# Fitting a nanobody to an ArsR-type protein

The target is an HTH ArsR-type domain-containing protein from Campylobacterales: MDEALACCRQEVDENTLVLAQKVLDKKGVWLQECSDGFALLGNKVRLDIVYLLLNFPRLCVCDFCDLLKMSAPAVSQHLRKLKDGRLLFSKKEGVTVFYAVREEIKPKLANYLDIPYNKDESC

The starting binder is a 126-residue nanobody: QVQLVESGGGLVQAGGSLRLSCAVSGRLFGFYFVGWFRQAPGKEREFVATILWRVGVTLYADSVKGRFTISRDTAKNMVFLQMNSLKIEDTALYYCAVIQIYISGGRISGIIADYWGQGTQVTVSS

The two are predicted to dock like this:
């Protein structure tokens, strides 16, 4: 009795499963891109780097080393992953290489990392 | 489009207090400093104080440390500057601004305003 009620589906609707699969197919590329971004940001160091660069227009490797209490090789490895993942770009000014968040993705990152407070409850 | 509207300026005696308000409207990405600058007649506009909107960390010019306090109310989109122990040299037109802070080599290398309010006059008399 209880085992029958614990069954995941009591009736299979083939048309409903096809519809659900079409949803995945239509959004497949977008979902893959989201998954890659989550994996990239699913590291505390890389998340800290991105968050800092959303609040400050640019920083160099030494700034990150001081802020994160990390060695230059360790910081540089994370910066390379973020750059290869197309979240950051770098620009040399004199002898210093600065990193920044790419402008086109800032609105997406801001919305993602700064989840809005429920405005209906606060107003 | 971002708009900044200051209020709360006026005439006050030396040693007195005044509270400035800045209403922030328009679309920002939620990661910005809001701050105050001031300009006395014949002088360049100078930084006074700023607060990082989402995080709440603050920075003050040395000339106002201990006397001025910046704060914000994120629900009301307001920034405040509480000015205590006012001096005659605090007389100026006070501007609210949205700013960026640049850091190079562990030091602030620049403070650049993206948007300005129209200003509110503060006059401190003897």
């Amino acid at each position: 009795m209880d085992e029958a009620l614990a069954c995941c589906r009591q009736e299979v609707d083939e048309n409903t499963l096809v519809l659900a699969q079409k949803v995945l197919d239509k959004k497949g590329v977008w979902l893959q891109e989201c998954s890659d971004g989550f994996a990239l940001l699913g590291n505390k160091v890389r998340l800290d780097i991105v968050y800092l660069l959303l609040n400050f227009p640019r920083l160099c490797v030494c700034d990150f080393c001081d802020l994160l209490k990390m060695s230059a090789p360790a910081v540089s490895q994370h910066l390379r992953k973020l750059k290869d993942g197309r979240l950051l770009f770098s620009k040399k000014e004199g002898v210093t290489v600065f990193y920044a968040v790419r402008e086109e993705i800032k609105p997406k990152l801001a919305n993602y990392l700064d989840i809005p407070y429920n405005k209906d409850e606060s107003c | 489009q971002v708009q900044l509207v200051e209020s709360g300026g006026g005439l006050v005696q030396a040693g007195g207090s005044l509270r400035l308000s800045c209403a922030v409207s328009g679309r920002l990405f939620g990661f910005y400093f809001v701050g105050w600058f001031r300009q006395a007649p014949g002088k360049e506009r100078e930084f006074v104080a700023t607060i990082l909107w989402r995080v709440g960390v603050t920075l003050y010019a040395d000339s106002v440390k201990g006397r001025f306090t910046i704060s914000r109310d994120t629900a009301k989109n307001m920034v405040f500057l509480q000015m205590n122990s006012l001096k005659i040299e605090d007389t100026a037109l006070y501007y609210c601004a949205v700013i960026q802070i640049y850091i190079s080599g562990g030091r602030i290398s620049g403070i650049i305003a993206d948007y300005w309010g129209q200003g509110t006059q503060v006059t401190v008399s003897s």

The nanobody approaches with its three binding loops. CDR1 and CDR2 meet the target around helix residues Tyr51, Leu54, Asn55 and Ala110, with Asp114 nearby. CDR3 lies along the target loop from Phe56 to Leu59 and reaches Asp63. Numbering runs sequentially along each chain, without an antibody scheme.

All structures and binding effects here are computed predictions, not laboratory measurements. Each candidate applies its swaps to the best design so far and is compared with it.

## The edges of the site and the helical patch

Is F29D+R54N+S104H predicted to be a better binder, a worse one, or equivalent?

Result: A better binder, by prediction. In CDR3, His104 rests against target strand residues Thr96 and Phe98, where serine only grazed Phe98 and Asp63. Meanwhile, binder position 29 loses contact with target Pro107, and position 54 gives up its salt bridge to target Asp114. The histidine ring's extra reach may outweigh those losses, though no swap is isolated. All three carry forward.

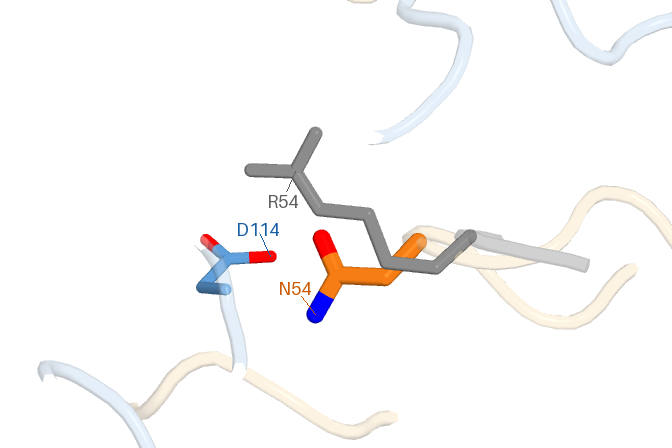
R54N beside target Asp114, with the old side chain gray, the new one orange and target residues blue. Only one of the repeated predictions is pictured each time, with dashes for its possible hydrogen bonds; a bond that most other predictions lack is treated as absent in the text.

How is F31M+I101V+G106N expected to compare with the best design so far?

Result: Likely much impaired. The candidate cannot be placed reliably on the target. Previously, binder Phe31 sat against target Tyr51, Leu54, Asn55 and Ala110, Ile101 touched target Phe56, and the Gly106 backbone hydrogen-bonded to target Asp63. Any of the swaps could be responsible, and none is kept.

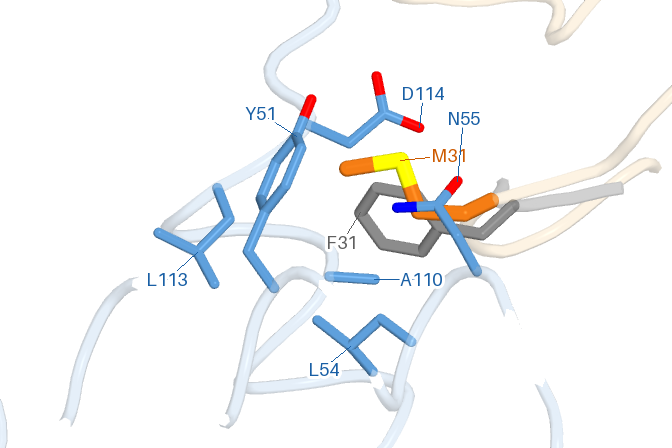
F31M with target Tyr51, Leu54, Asn55 and Ala110.

Is F31Y+N54Y predicted to strengthen or weaken binding?

Result: Predicted to weaken it. Binder Tyr31 stays on the helical patch but trades target Tyr51 for Ile115. Binder Tyr54 leans on target Pro116, where asparagine skimmed Asp114. An added hydroxyl may suit the largely nonpolar patch poorly, or the ring at 54 may be too bulky. Both swaps are dropped.

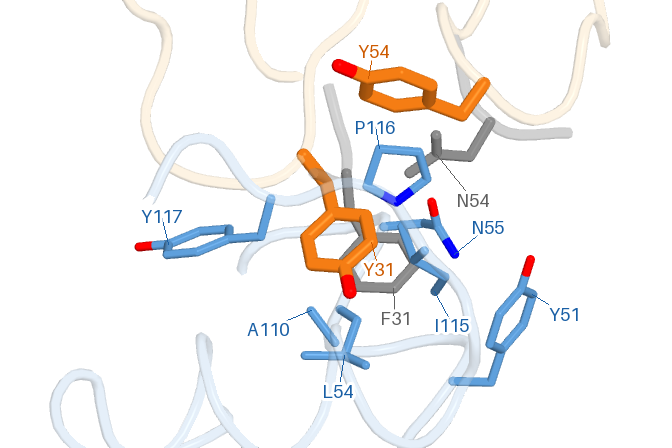
F31Y+N54Y with target Tyr51, Leu54, Asn55, Ala110, Ile115 and Pro116.

## CDR1 and CDR2 around target Asp114 and Asn55

Does L28T model as a better binder, a worse one, or an equivalent?

Result: A better binder in the model. Neither leucine nor threonine at this CDR1 position keeps in contact with the target, but the backbone of binder Gly30 gains a hydrogen bond to target Asp114. The benefit may therefore be indirect, with the smaller, more polar threonine letting the loop settle differently. L28T is kept.

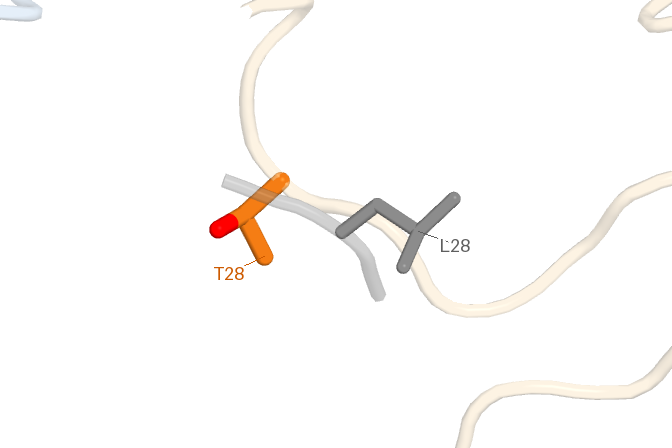
L28T, with the earlier binder superimposed on the candidate's pose and no target residue near enough to draw.

What is the expected effect of N54L on binding?

Result: Likely impaired. In the best design so far, CDR2's Asn54 hydrogen-bonds to target Asp114 and pairs backbone to backbone with target Tyr117. Leucine makes neither bond and only brushes Asp114, which also loses its bond to binder Gly30. A nonpolar side chain seems a poor partner for this acidic spot, and Asn54 stays.

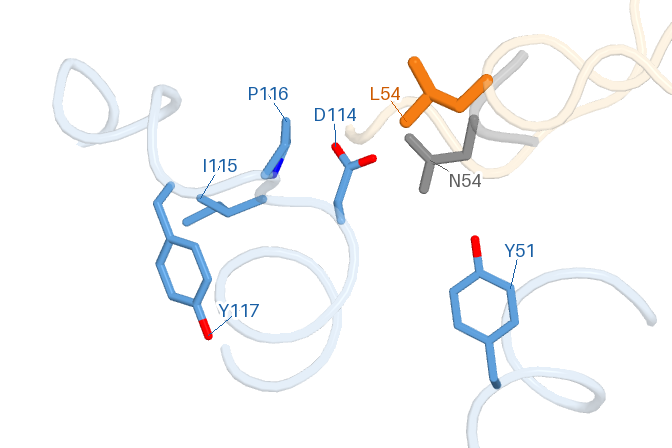
N54L with target Tyr51 and Asp114 through Tyr117.

Should we expect F33H+V57A to strengthen or weaken binding?

Result: Predicted to strengthen it. Binder Phe33 lay against target Phe56, whereas His33 touches target Asn55 and hydrogen-bonds to its backbone. Binder Leu52 loses its own contact with Asn55, and binder position 57 has no lasting target contact before or after. A ring that can also hydrogen-bond is a plausible explanation, but the swaps are not tested separately. Both carry forward.

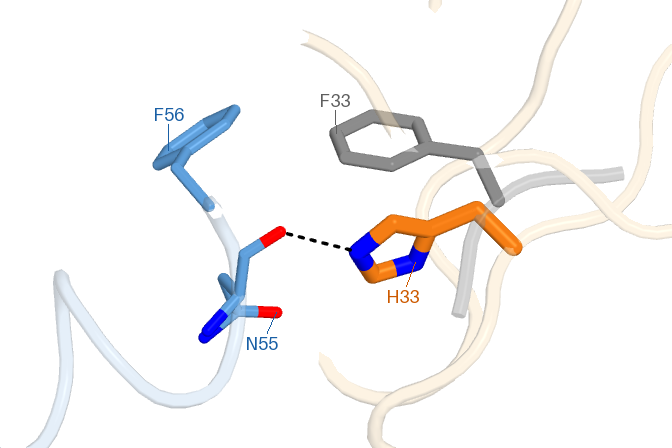
F33H with target Asn55 and Phe56.

## CDR3 along the target loop

Is G105N predicted to bind better, worse, or equivalently?

Result: About equivalently, by prediction. Binder position 105 hydrogen-bonds to target Asp63 through its backbone, which asparagine can do as well as glycine. Hydrogen bonds also appear from binder Asn54 and Arg72 to the backbone of target Tyr117, without a clear benefit. Gly105 stays.

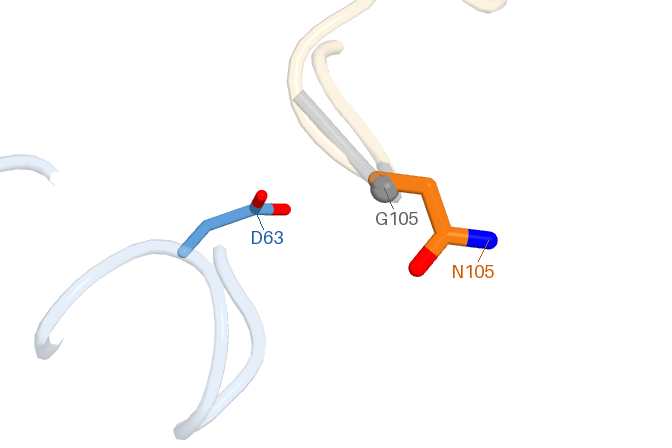
G105N with target Asp63.

How is F31L+Y102G+G106L expected to fare?

Result: Binding is likely much impaired. No trustworthy bound arrangement emerges. The swaps remove binder Phe31's ring from the helical patch and Tyr102's from target Pro57 and Arg58, while adding bulk where Gly106 meets target Asp63. Their effects cannot be separated, and all are discarded.

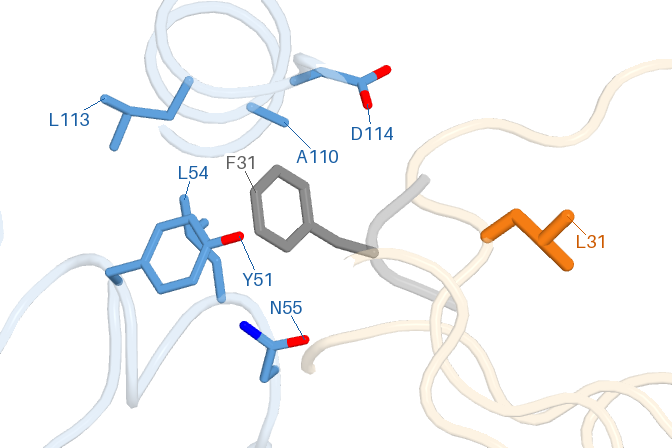
F31L superimposed on the earlier design's pose, with target Tyr51, Leu54, Asn55, Ala110, Leu113 and Asp114.

Does the prediction for Y102R point to stronger or weaker binding?

Result: Predicted binding is far weaker. Binder Tyr102 lies against target Pro57 and Arg58, while arginine brings its own positive charge close to Arg58. Repulsion, together with the loss of a flat ring against proline, probably explains the drop. Tyr102 stays.

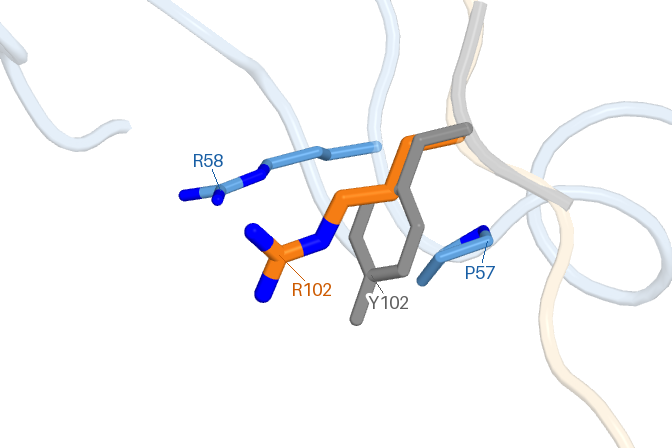
Y102R with target Pro57 and Arg58.

Is I101Y computed to be a better binder, a worse one, or equivalent?

Result: A far worse binder, as computed. Either side chain touches target Phe56, and binder His33 shifts its packing from target Asn55 to Phe56. These contacts hardly explain so large a drop, though tyrosine may crowd a space that fits isoleucine. Ile101 stays.

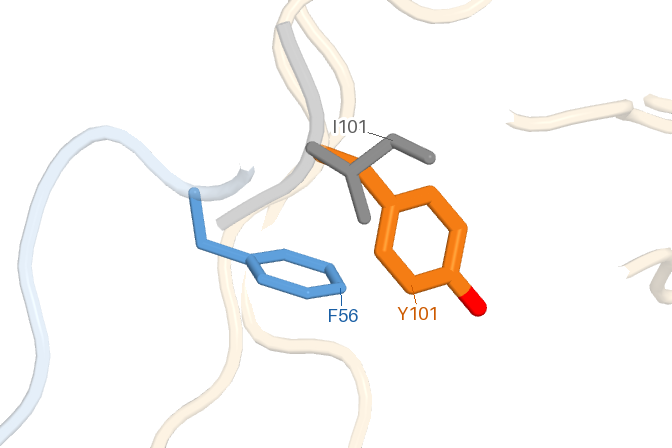
I101Y with target Phe56.

## Across the target's helices and strands

What binding outcome is expected for N54S?

Result: Likely comparable to the best design so far. Binder Ser54 hydrogen-bonds to target Asn55, where asparagine bonded to Asp114. Set beside the leucine result, this suggests that a small polar side chain matters more than its exact partner. Asn54 is retained.

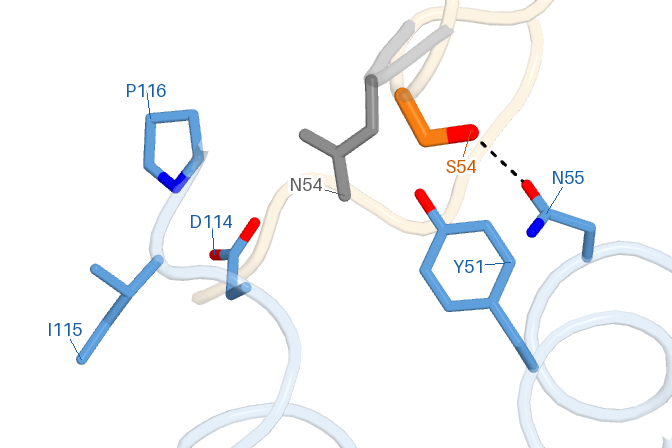
N54S with target Tyr51, Asn55 and Asp114 through Pro116.

Is F31K+L52V+G105L predicted to strengthen or weaken binding?

Result: Predicted to weaken it greatly. The nanobody shifts, and its Lys31 finds no stable partner, plausibly because a charge suits the helical patch poorly. Binder Val52 only grazes target Asn55, where leucine had come to rest on Phe56, and binder Asn54 loses its bond to target Asp114. Binder Leu105 keeps the backbone bond to target Asp63 and His104 picks up target Cys60, but the candidate is set aside.

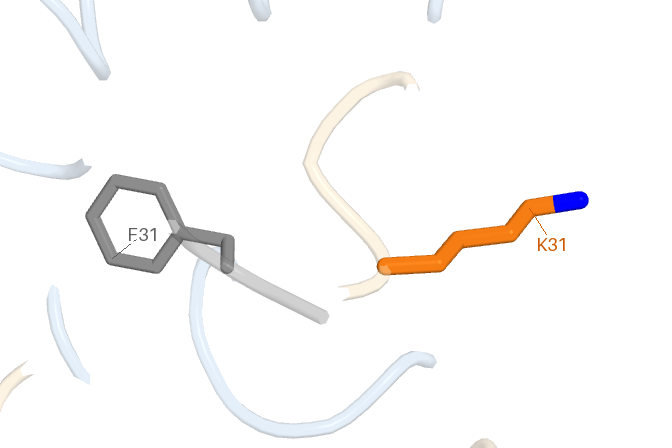
F31K, with the earlier binder superimposed on the candidate's pose and no target residue within drawing range.

How is I99N+H104S expected to compare with the best design so far?

Result: Likely much impaired. Binder Ser104 still touches target Phe98 but lacks histidine's contact with Thr96. Binder position 99 has no steady partner on the target either way, although isoleucine might support CDR3 from within. Either swap could account for the loss, and neither is kept.

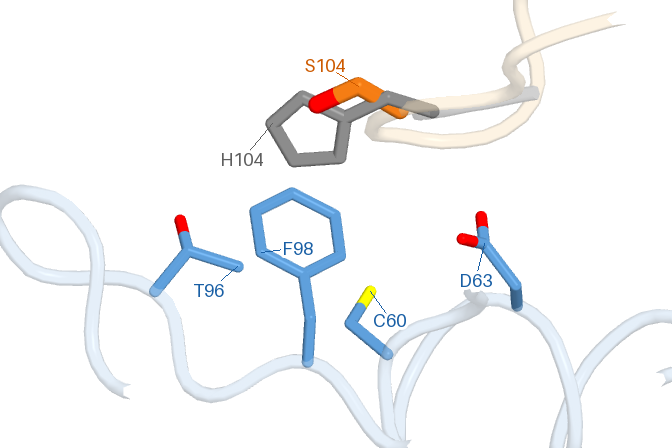
H104S with target Cys60, Asp63, Thr96 and Phe98.

Does F31E+G106A model as better, worse, or equivalent?

Result: A far worse binder in the model. The pose moves. Binder Glu31 touches target Asn55, forms a backbone hydrogen bond with target Leu54 and a salt bridge with target Lys106, but sits near the like-charged target Glu103. Binder Asn54 switches from target Asp114 to Asn55, while Ala106 keeps its backbone bond to target Asp63. The new polar contacts may not repay the lost aromatic packing, though alanine could contribute. Both swaps are dropped.

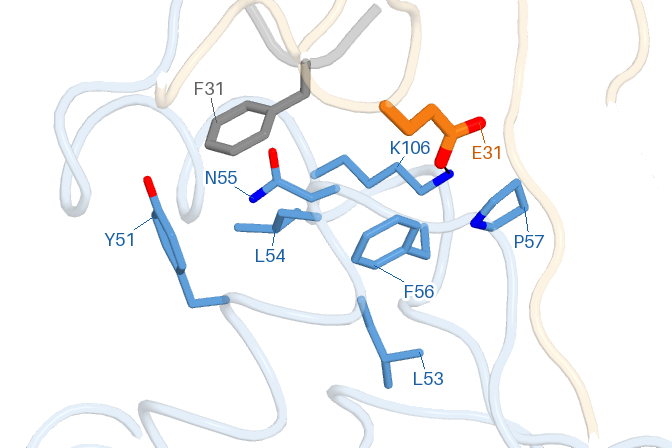
F31E with target Tyr51, Leu54, Asn55 and Lys106.

Should we expect F31S to strengthen or weaken binding?

Result: Predicted to weaken it. Binder Phe31 spans target Tyr51, Leu54, Asn55, Ala110, Leu113 and Asp114. Serine scarcely reaches Leu54 and Asn55, and the nanobody repositions. This swap isolates position 31, supporting the idea that the ring helps seat the binder. Phe31 stays.

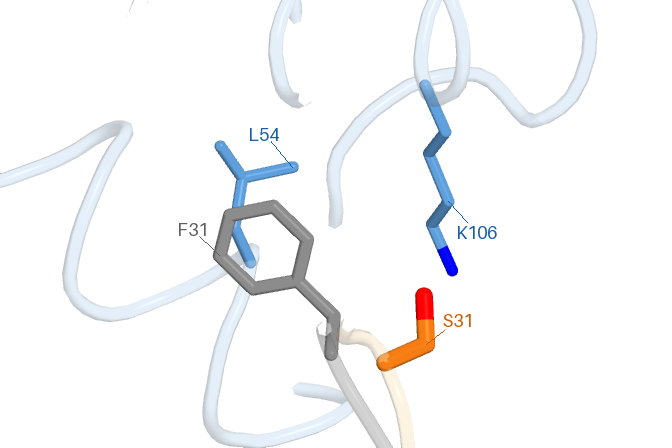
F31S with target Leu54 and Lys106, the earlier binder superimposed on the candidate's pose.

## The whole interface

The best design overall carries L28T+F29D+F33H+R54N+V57A+S104H: QVQLVESGGGLVQAGGSLRLSCAVSGRTDGFYHVGWFRQAPGKEREFVATILWNVGATLYADSVKGRFTISRDTAKNMVFLQMNSLKIEDTALYYCAVIQIYIHGGRISGIIADYWGQGTQVTVSS

It is predicted to bind far better than the start, with a confidently modelled interface. In that model, binder Asp29 also touches target Ala110, and the binder's framework residue Thr74 hydrogen-bonds to target Asn118.

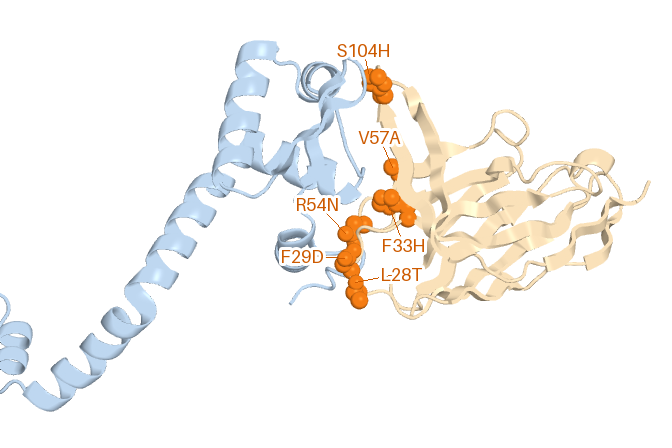
The final complex, with the target pale blue, the binder pale orange and side chains that differ from the start as orange spheres.

## What this target wants from a binder

On the helical patch, the predictions favor phenylalanine at binder position 31. Every candidate replacing it fares worse, although only serine is tested alone. Nearby, they favor hydrogen bonding: a small polar residue such as asparagine or serine at 54, and Thr28, which may help the Gly30 backbone reach target Asp114. His33 fits this pattern, but its evidence is shared with Ala57.

In CDR3, the favored design places Ile101 and the untested Ile103 against target Phe56, and Tyr102 against target Pro57 and Arg58. Binder His104 reaches target Thr96 and Phe98, with support only from combined swaps. Binder Gly105 and Gly106 hold target Asp63 through their backbones. Asparagine is tolerated at 105, while 106 is never changed alone.

The predictions argue against shrinking or charging binder position 31, putting leucine at 54, enlarging 101 to tyrosine, or bringing a positive charge at 102 up against target Arg58.